Side-chain replacements in a nanobody against a bacterial four-helix bundle protein

The starting design is a nanobody that rests against helices and loops of a bacterial four-helix bundle protein, mainly through its CDR2 and CDR3 loops. All structures and binding effects here are inferred by computation, not observed.

Target: MAKINSFEEINAWKESRDFNKAIYELTNRGDFEKDFDLKRQIRRASVSISSNIAEGFERNTNREFIHFLYVSKASAGEVRSQLYLALDLGYLEKEEFIILKEKIENISKMLSGFIKYLDN

Starting design: AVQLQASGGGFVQPGGSLRLSCAASGFTVSDNDMGWFRQAPGKEREFVSYILSIHGLWYYADSVKGRFTISRDNSKNTVYLQMNSLRAEDTATYYCAKIKIVKFGRLEATVDYWGQGTQVTVSS

Predicted starting complex, target first:
Amino acid sequence: MAKINSFEEINAWKESRDFNKAIYELTNRGDFEKDFDLKRQIRRASVSISSNIAEGFERNTNREFIHFLYVSKASAGEVRSQLYLALDLGYLEKEEFIILKEKIENISKMLSGFIKYLDN
Amino acid sequence: AVQLQASGGGFVQPGGSLRLSCAASGFTVSDNDMGWFRQAPGKEREFVSYILSIHGLWYYADSVKGRFTISRDNSKNTVYLQMNSLRAEDTATYYCAKIKIVKFGRLEATVDYWGQGTQVTVSS
Repeated sequence: MAKINSFEEINAWKESRDFNKAIYELTNRGDFEKDFDLKRQIRRASVSISSNIAEGFERNTNREFIHFLYVSKASAGEVRSQLYLALDLGYLEKEEFIILKEKIENISKMLSGFIKYLDN
Repeated sequence: AVQLQASGGGFVQPGGSLRLSCAASGFTVSDNDMGWFRQAPGKEREFVSYILSIHGLWYYADSVKGRFTISRDNSKNTVYLQMNSLRAEDTATYYCAKIKIVKFGRLEATVDYWGQGTQVTVSS
């Protein structure tokens, strides 16, 4: 079967979509749900990952796509930093933190690989 | 020097199968985007299939979807095109190419190097 060229086929987008759901579920629980400021910030950064992949894909050049992928990677770094704060404040357990940190690091690695491919 | 040698063409009856090979030298196939193109007499050369160096991405022209499969063997530095359920309209000279995707969202490519063609003729 031939693959259809769309941003939904990009592995980094698929992973960021799943990650967004995980962040929304996390921020709807317990004391995290009550921390309006951090909840808002981490949700915005997380959604920005998938949004910038999609926007970059719809642009006309690889150079423009790379720009948006770097924004996604920066947002992934922002989420990772915010997860440490959430852990320190007791909003999630260490086992859950490790799982989410690994997921966001994998997303960042995927973005770097795709940037390198486009810049080739 | 970069060389691409396509082989495996021939005569086949409708419904038959052929496997084309494209042996590359001067670069590593797995690090590059590769493509198959074909040209029938009196027609412009047209895209058949791409295989990209980024993981898990390959593409086919609508006219060959479900019948043709692109693949590569990194140990032999070779790209293949498995052509099944061949039809008379698949008759063409087939060319492999080292390509570069210049607009990813539209699958627009430039060709860095063309291989020599191999003739595929589908006739009863």

Residues are numbered sequentially along each chain, not by an antibody scheme. Every replacement is made in the binder, on the running best, which is initially the starting design.

1. Q: F104 in CDR3 lies against target F57, F65, F114, Y117 and L118, and its backbone hydrogen-bonds to target N5 and N62. Following F104→S, how does the binder compare with the running best? A: It is predicted to bind far worse. No reliable pose emerges, probably because a small, polar serine cannot fill this hydrophobic pocket.

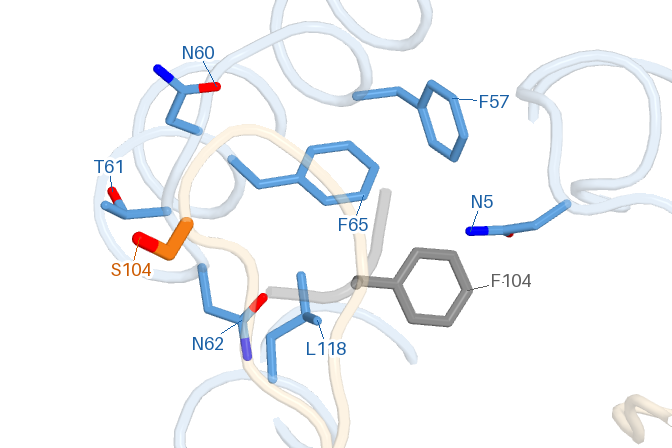
F104→S overlaid on the earlier pose, with the old side chain gray, the new one orange, and target residues including F57, F65 and L118 blue. Throughout, dashed lines are the polar contacts of just the one model drawn; the text goes by what most predictions agree on, which may be fewer bonds.

2. Q: K100 in CDR3 hydrogen-bonds to the backbone of target N120. Is K100→L predicted to strengthen or weaken binding? A: To weaken it greatly. The candidate finds no convincing placement, and leucine's inability to donate that hydrogen bond may contribute.

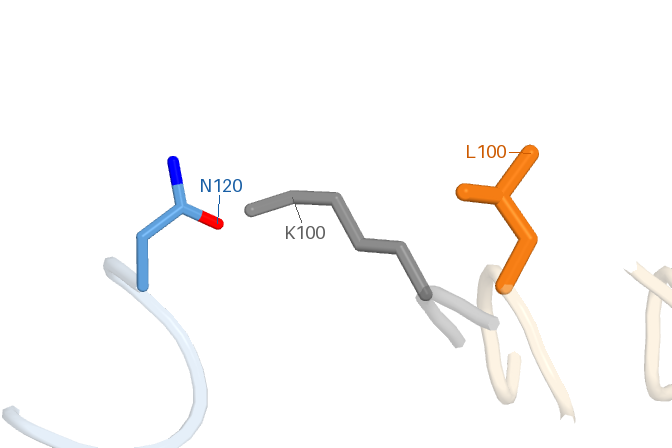
K100→L beside target N120.

3. Q: W58 in CDR2 rests on target K3. My budget covers only improvements in binding, so does W58→L qualify? A: It doesn't; predicted binding falls sharply. The new contacts are uncertain, but leucine may offer too little surface for the lysine's long side chain.

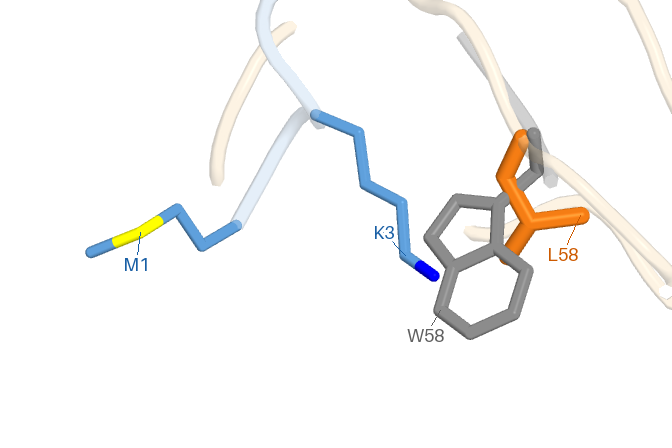
W58→L on the earlier pose, with target M1 and K3.

4. Q: The backbone of G56 in CDR2 hydrogen-bonds to target K3. After G56→P, how does the candidate compare? A: It is expected to bind much worse, and has no dependable pose. Proline lacks an amide hydrogen and restricts the backbone, either of which could disrupt this loop.

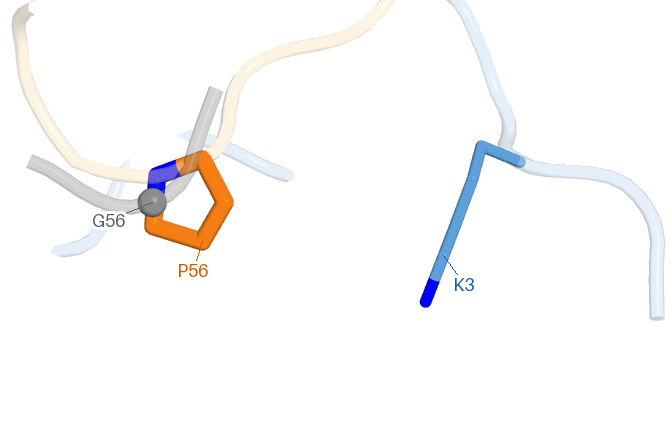
G56→P beside target K3.

5. Q: D33 in CDR1 touches and hydrogen-bonds to target Y117. Does D33→L strengthen or weaken predicted binding? A: It weakens it severely. The binder cannot be placed with confidence, plausibly because leucine offers the tyrosine hydroxyl no partner.

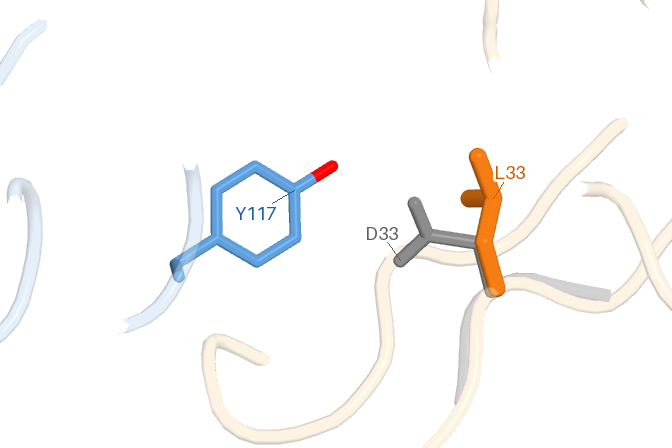
D33→L on the earlier pose, with target Y117.

6. Q: W58→I puts a branched side chain where the CDR2 tryptophan meets target K3. Does it qualify as an improvement? A: No; computed binding drops steeply, leaving no trustworthy pose. With both leucine and isoleucine falling short, the broad ring seems to matter, whether for contact or for loop shape.

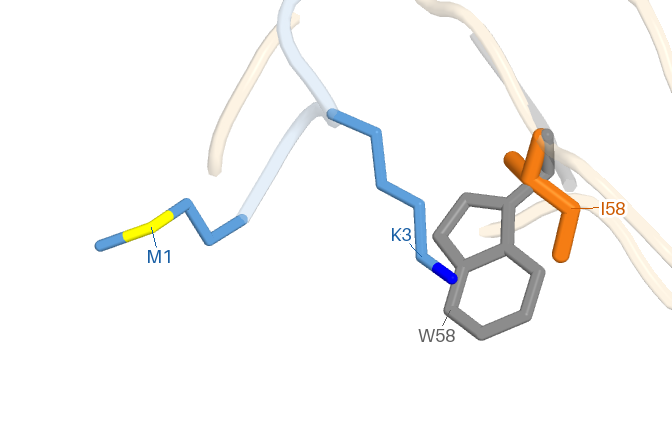
W58→I on the earlier pose, with target M1 and K3.

7. Q: H55 in CDR2 only grazes target N11. Following H55→E, how does the binder compare with the running best? A: It is predicted to bind better, and E55 is carried forward. Glutamate lies against target I10, N11 and F114 and hydrogen-bonds to the backbone of target N11 and A12. This closer fit probably explains the gain.

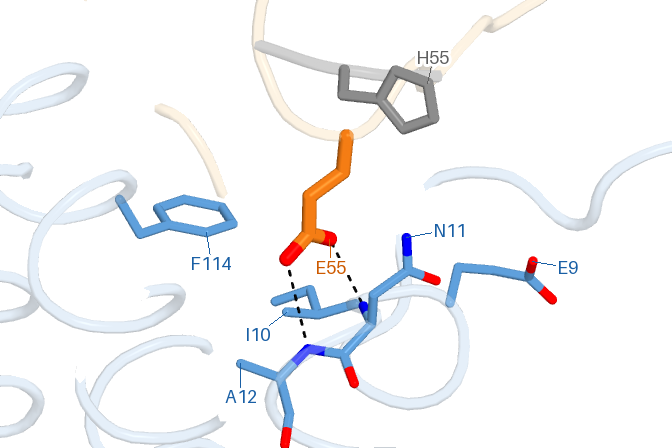
H55→E with target I10, N11, A12 and F114.

8. Q: L107 in CDR3 contacts target I4 and N5. Is L107→Q predicted to strengthen or weaken binding? A: Neither; it stays about the same, so L107 remains. Glutamine makes no lasting contact, while binder K103 gains contact with target N60 and hydrogen bonds to the backbone of target F57 and R59. These changes may cancel out.

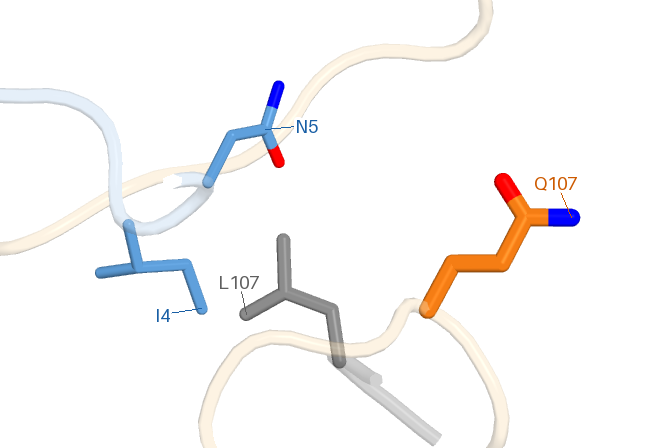
L107→Q with target I4 and N5.

9. Q: E55 touches target I10, N11 and F114 and bonds to the target backbone. Does E55→F earn a place in the budget? A: It doesn't; predicted binding is flat, and E55 stays. Phenylalanine touches the same three residues without the hydrogen bonds. Its ring may compensate, as may contacts gained elsewhere, such as binder W58 with target K3.

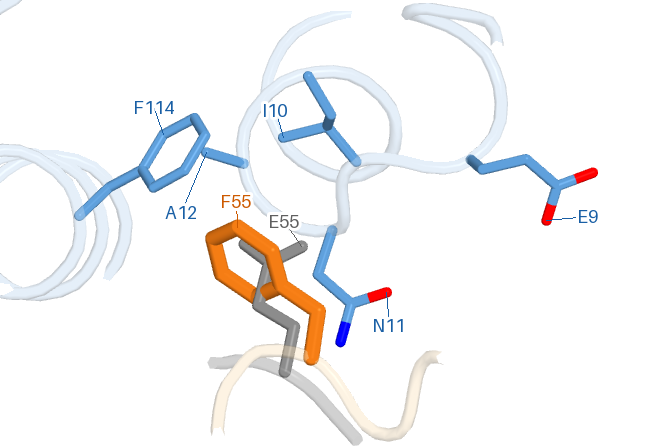
E55→F with target I10, N11, A12 and F114.

10. Q: K103 in CDR3 lightly brushes target N60 and N62. How does the binder compare after K103→N? A: It is expected to bind better, and becomes the running best. Asparagine hydrogen-bonds to the backbone of target N60, suggesting that a short amide suits this loop better than a long, flexible lysine.

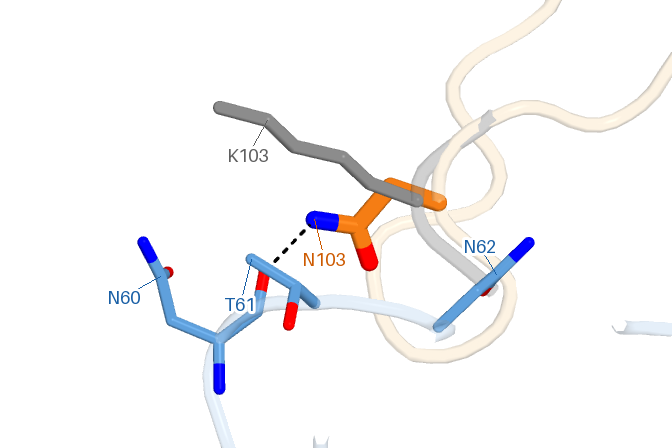
K103→N with target N60, T61 and N62.

11. Q: G105 in CDR3 scarcely meets target N5 and F57. Is G105→R predicted to strengthen or weaken binding? A: To strengthen it, and R105 is kept. Arginine lies along target I4, F57 and E58, forms a salt bridge with that glutamate, and pairs backbone to backbone with target N5. The added packing and charge pairing apparently outweigh binder E55 losing its hold on target I10 and N11.

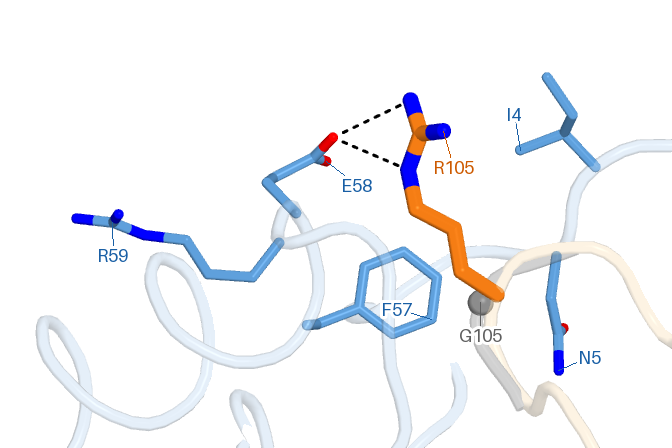
G105→R with target I4, N5, F57 and E58.

12. Q: R106 in CDR3 now has only marginal contact with target A2. Is R106→D worth funding as an improvement? A: No; modelled binding falls a long way, with no settled pose. So faint a contact does not explain the loss, though the charge reversal could play a part.

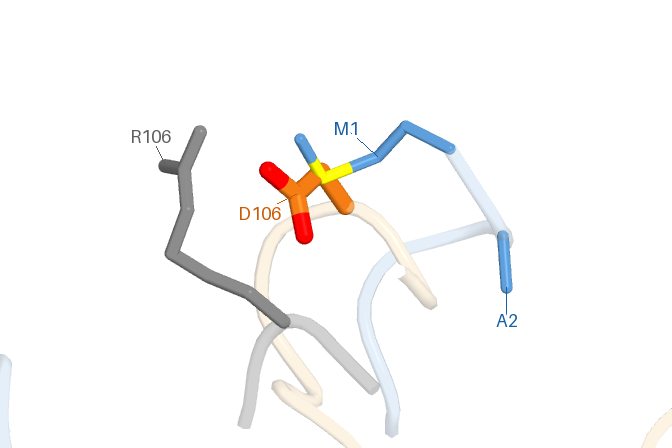
R106→D on the earlier pose, with target M1 and A2.

13. Q: D33 still touches and hydrogen-bonds to target Y117. Following D33→E, how does the candidate compare? A: It is predicted to bind far worse, and its placement is unresolved. Glutamate keeps the charge but is longer, while leucine is similar in size to aspartate but nonpolar, so both reach and polarity appear to matter.

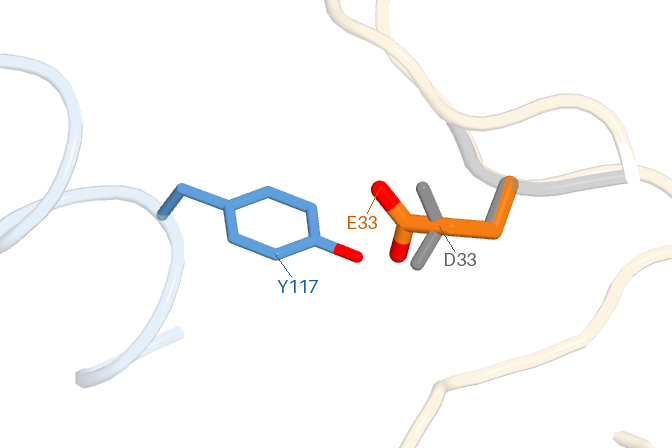
D33→E on the earlier pose, with target Y117.

14. Q: L52 in CDR2 just reaches target Y117. Does L52→Y strengthen or weaken computed binding? A: It weakens it greatly. Tyrosine contacts target I4, the binder shifts, and its F104 and R105 lose their backbone hydrogen bonds to target N5. The larger ring probably pushes the interface out of register.

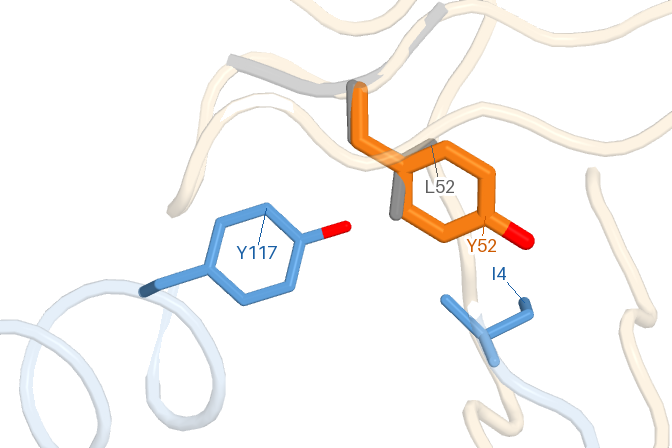
L52→Y with target I4 and Y117.

15. Q: Y59 in CDR2 rests against and hydrogen-bonds to target N5. Does Y59→F qualify for the budget? A: It doesn't; predicted binding is about level, so Y59 stays. Phenylalanine meets target I4 instead, and binder R105 loses its backbone bond to target N5. Binder E55 regains contact with target N11 and F114, perhaps offsetting the losses.

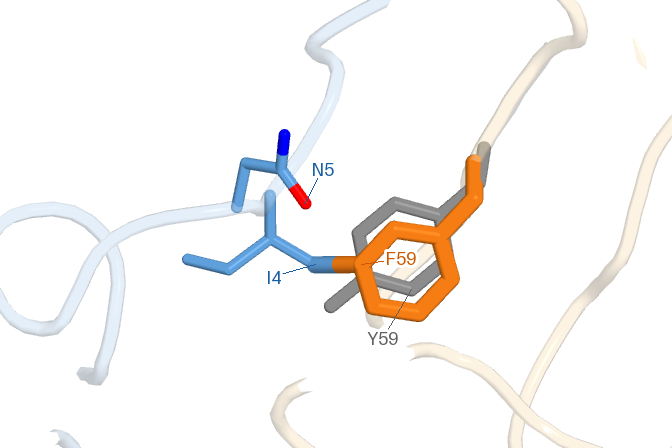
Y59→F with target I4 and N5.

16. Q: F104 fills the hydrophobic pocket, now also touches target N5 and I10, and keeps its backbone bonds to target N5 and N62. How does F104→W compare with the running best? A: It is expected to bind far worse. Tryptophan still meets target F57, F65, F114, Y117 and L118, but those backbone bonds disappear and binder R105 leaves target F57. With serine apparently too small and tryptophan too bulky, the pocket seems selective for size.

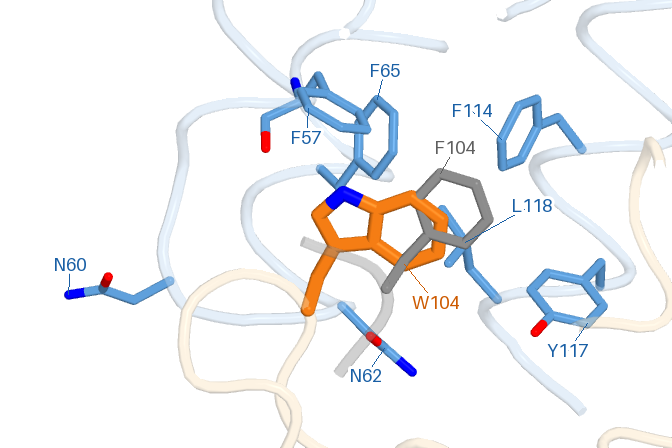
F104→W with target F57, F65, F114, Y117 and L118.

17. Q: R105 contacts target I4, N5 and F57 and forms a salt bridge with target E58. Is R105→W predicted to strengthen or weaken binding? A: To weaken it sharply. Tryptophan bonds to the backbone of target F57 and lies against target F57, N60, T61, N62 and F65. The binder moves, and its N103 and F104 lose their bonds to target N60 and N5 respectively. The new packing apparently cannot repay this displacement and the lost salt bridge.

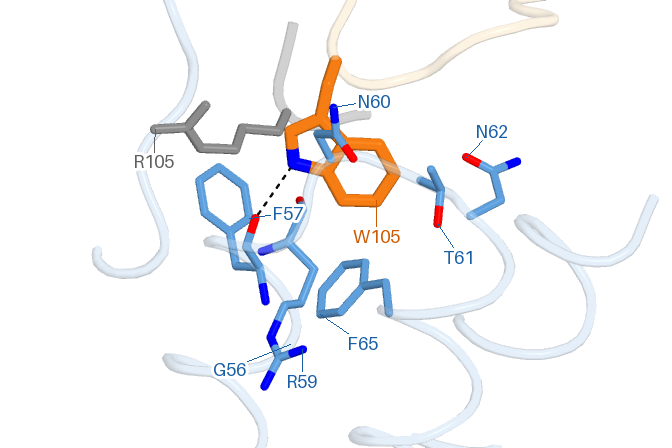
R105→W with target F57, N60, T61, N62 and F65.

The overall best design carries H55→E, K103→N and G105→R. It is predicted to bind far better than the start, with moderate confidence in the modelled interface.

Final design: AVQLQASGGGFVQPGGSLRLSCAASGFTVSDNDMGWFRQAPGKEREFVSYILSIEGLWYYADSVKGRFTISRDNSKNTVYLQMNSLRAEDTATYYCAKIKIVNFRRLEATVDYWGQGTQVTVSS

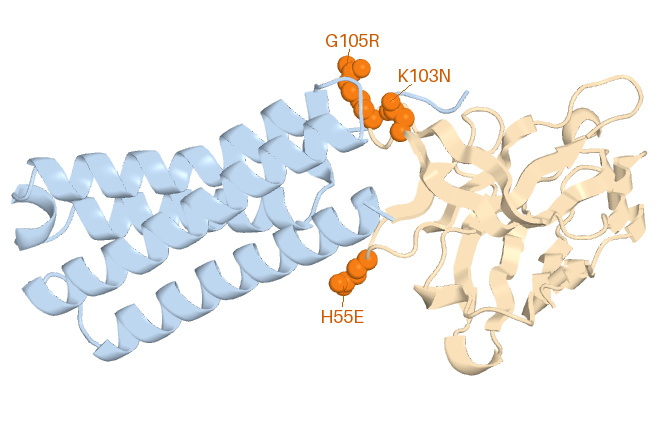
The final complex, with the target pale blue, the binder pale orange, and side chains that differ from the start as orange spheres.

The predictions favor a binder centred on CDR3, with phenylalanine at 104 in the pocket formed by target F57, F65, F114, Y117 and L118. On either side, they favor a short amide at 103 for the backbone of target N60, and arginine at 105 for target E58. Binder D33 supplies a short acidic partner for target Y117, while binder I54 covers target F114 and Y117.

At binder position 55, glutamate is favored over histidine and phenylalanine does about as well, although E55 is not a main contact in the final model. Glutamine at 107 and phenylalanine at 59 are tolerated without predicted gain.

The predictions argue against shrinking or enlarging binder F104, lengthening D33 or making it nonpolar, and placing bulky rings at 52 or 105. They also disfavor proline at 56, branched aliphatic side chains at 58, leucine at 100 and aspartate at 106, even though these binder positions are not prominent in the final interface.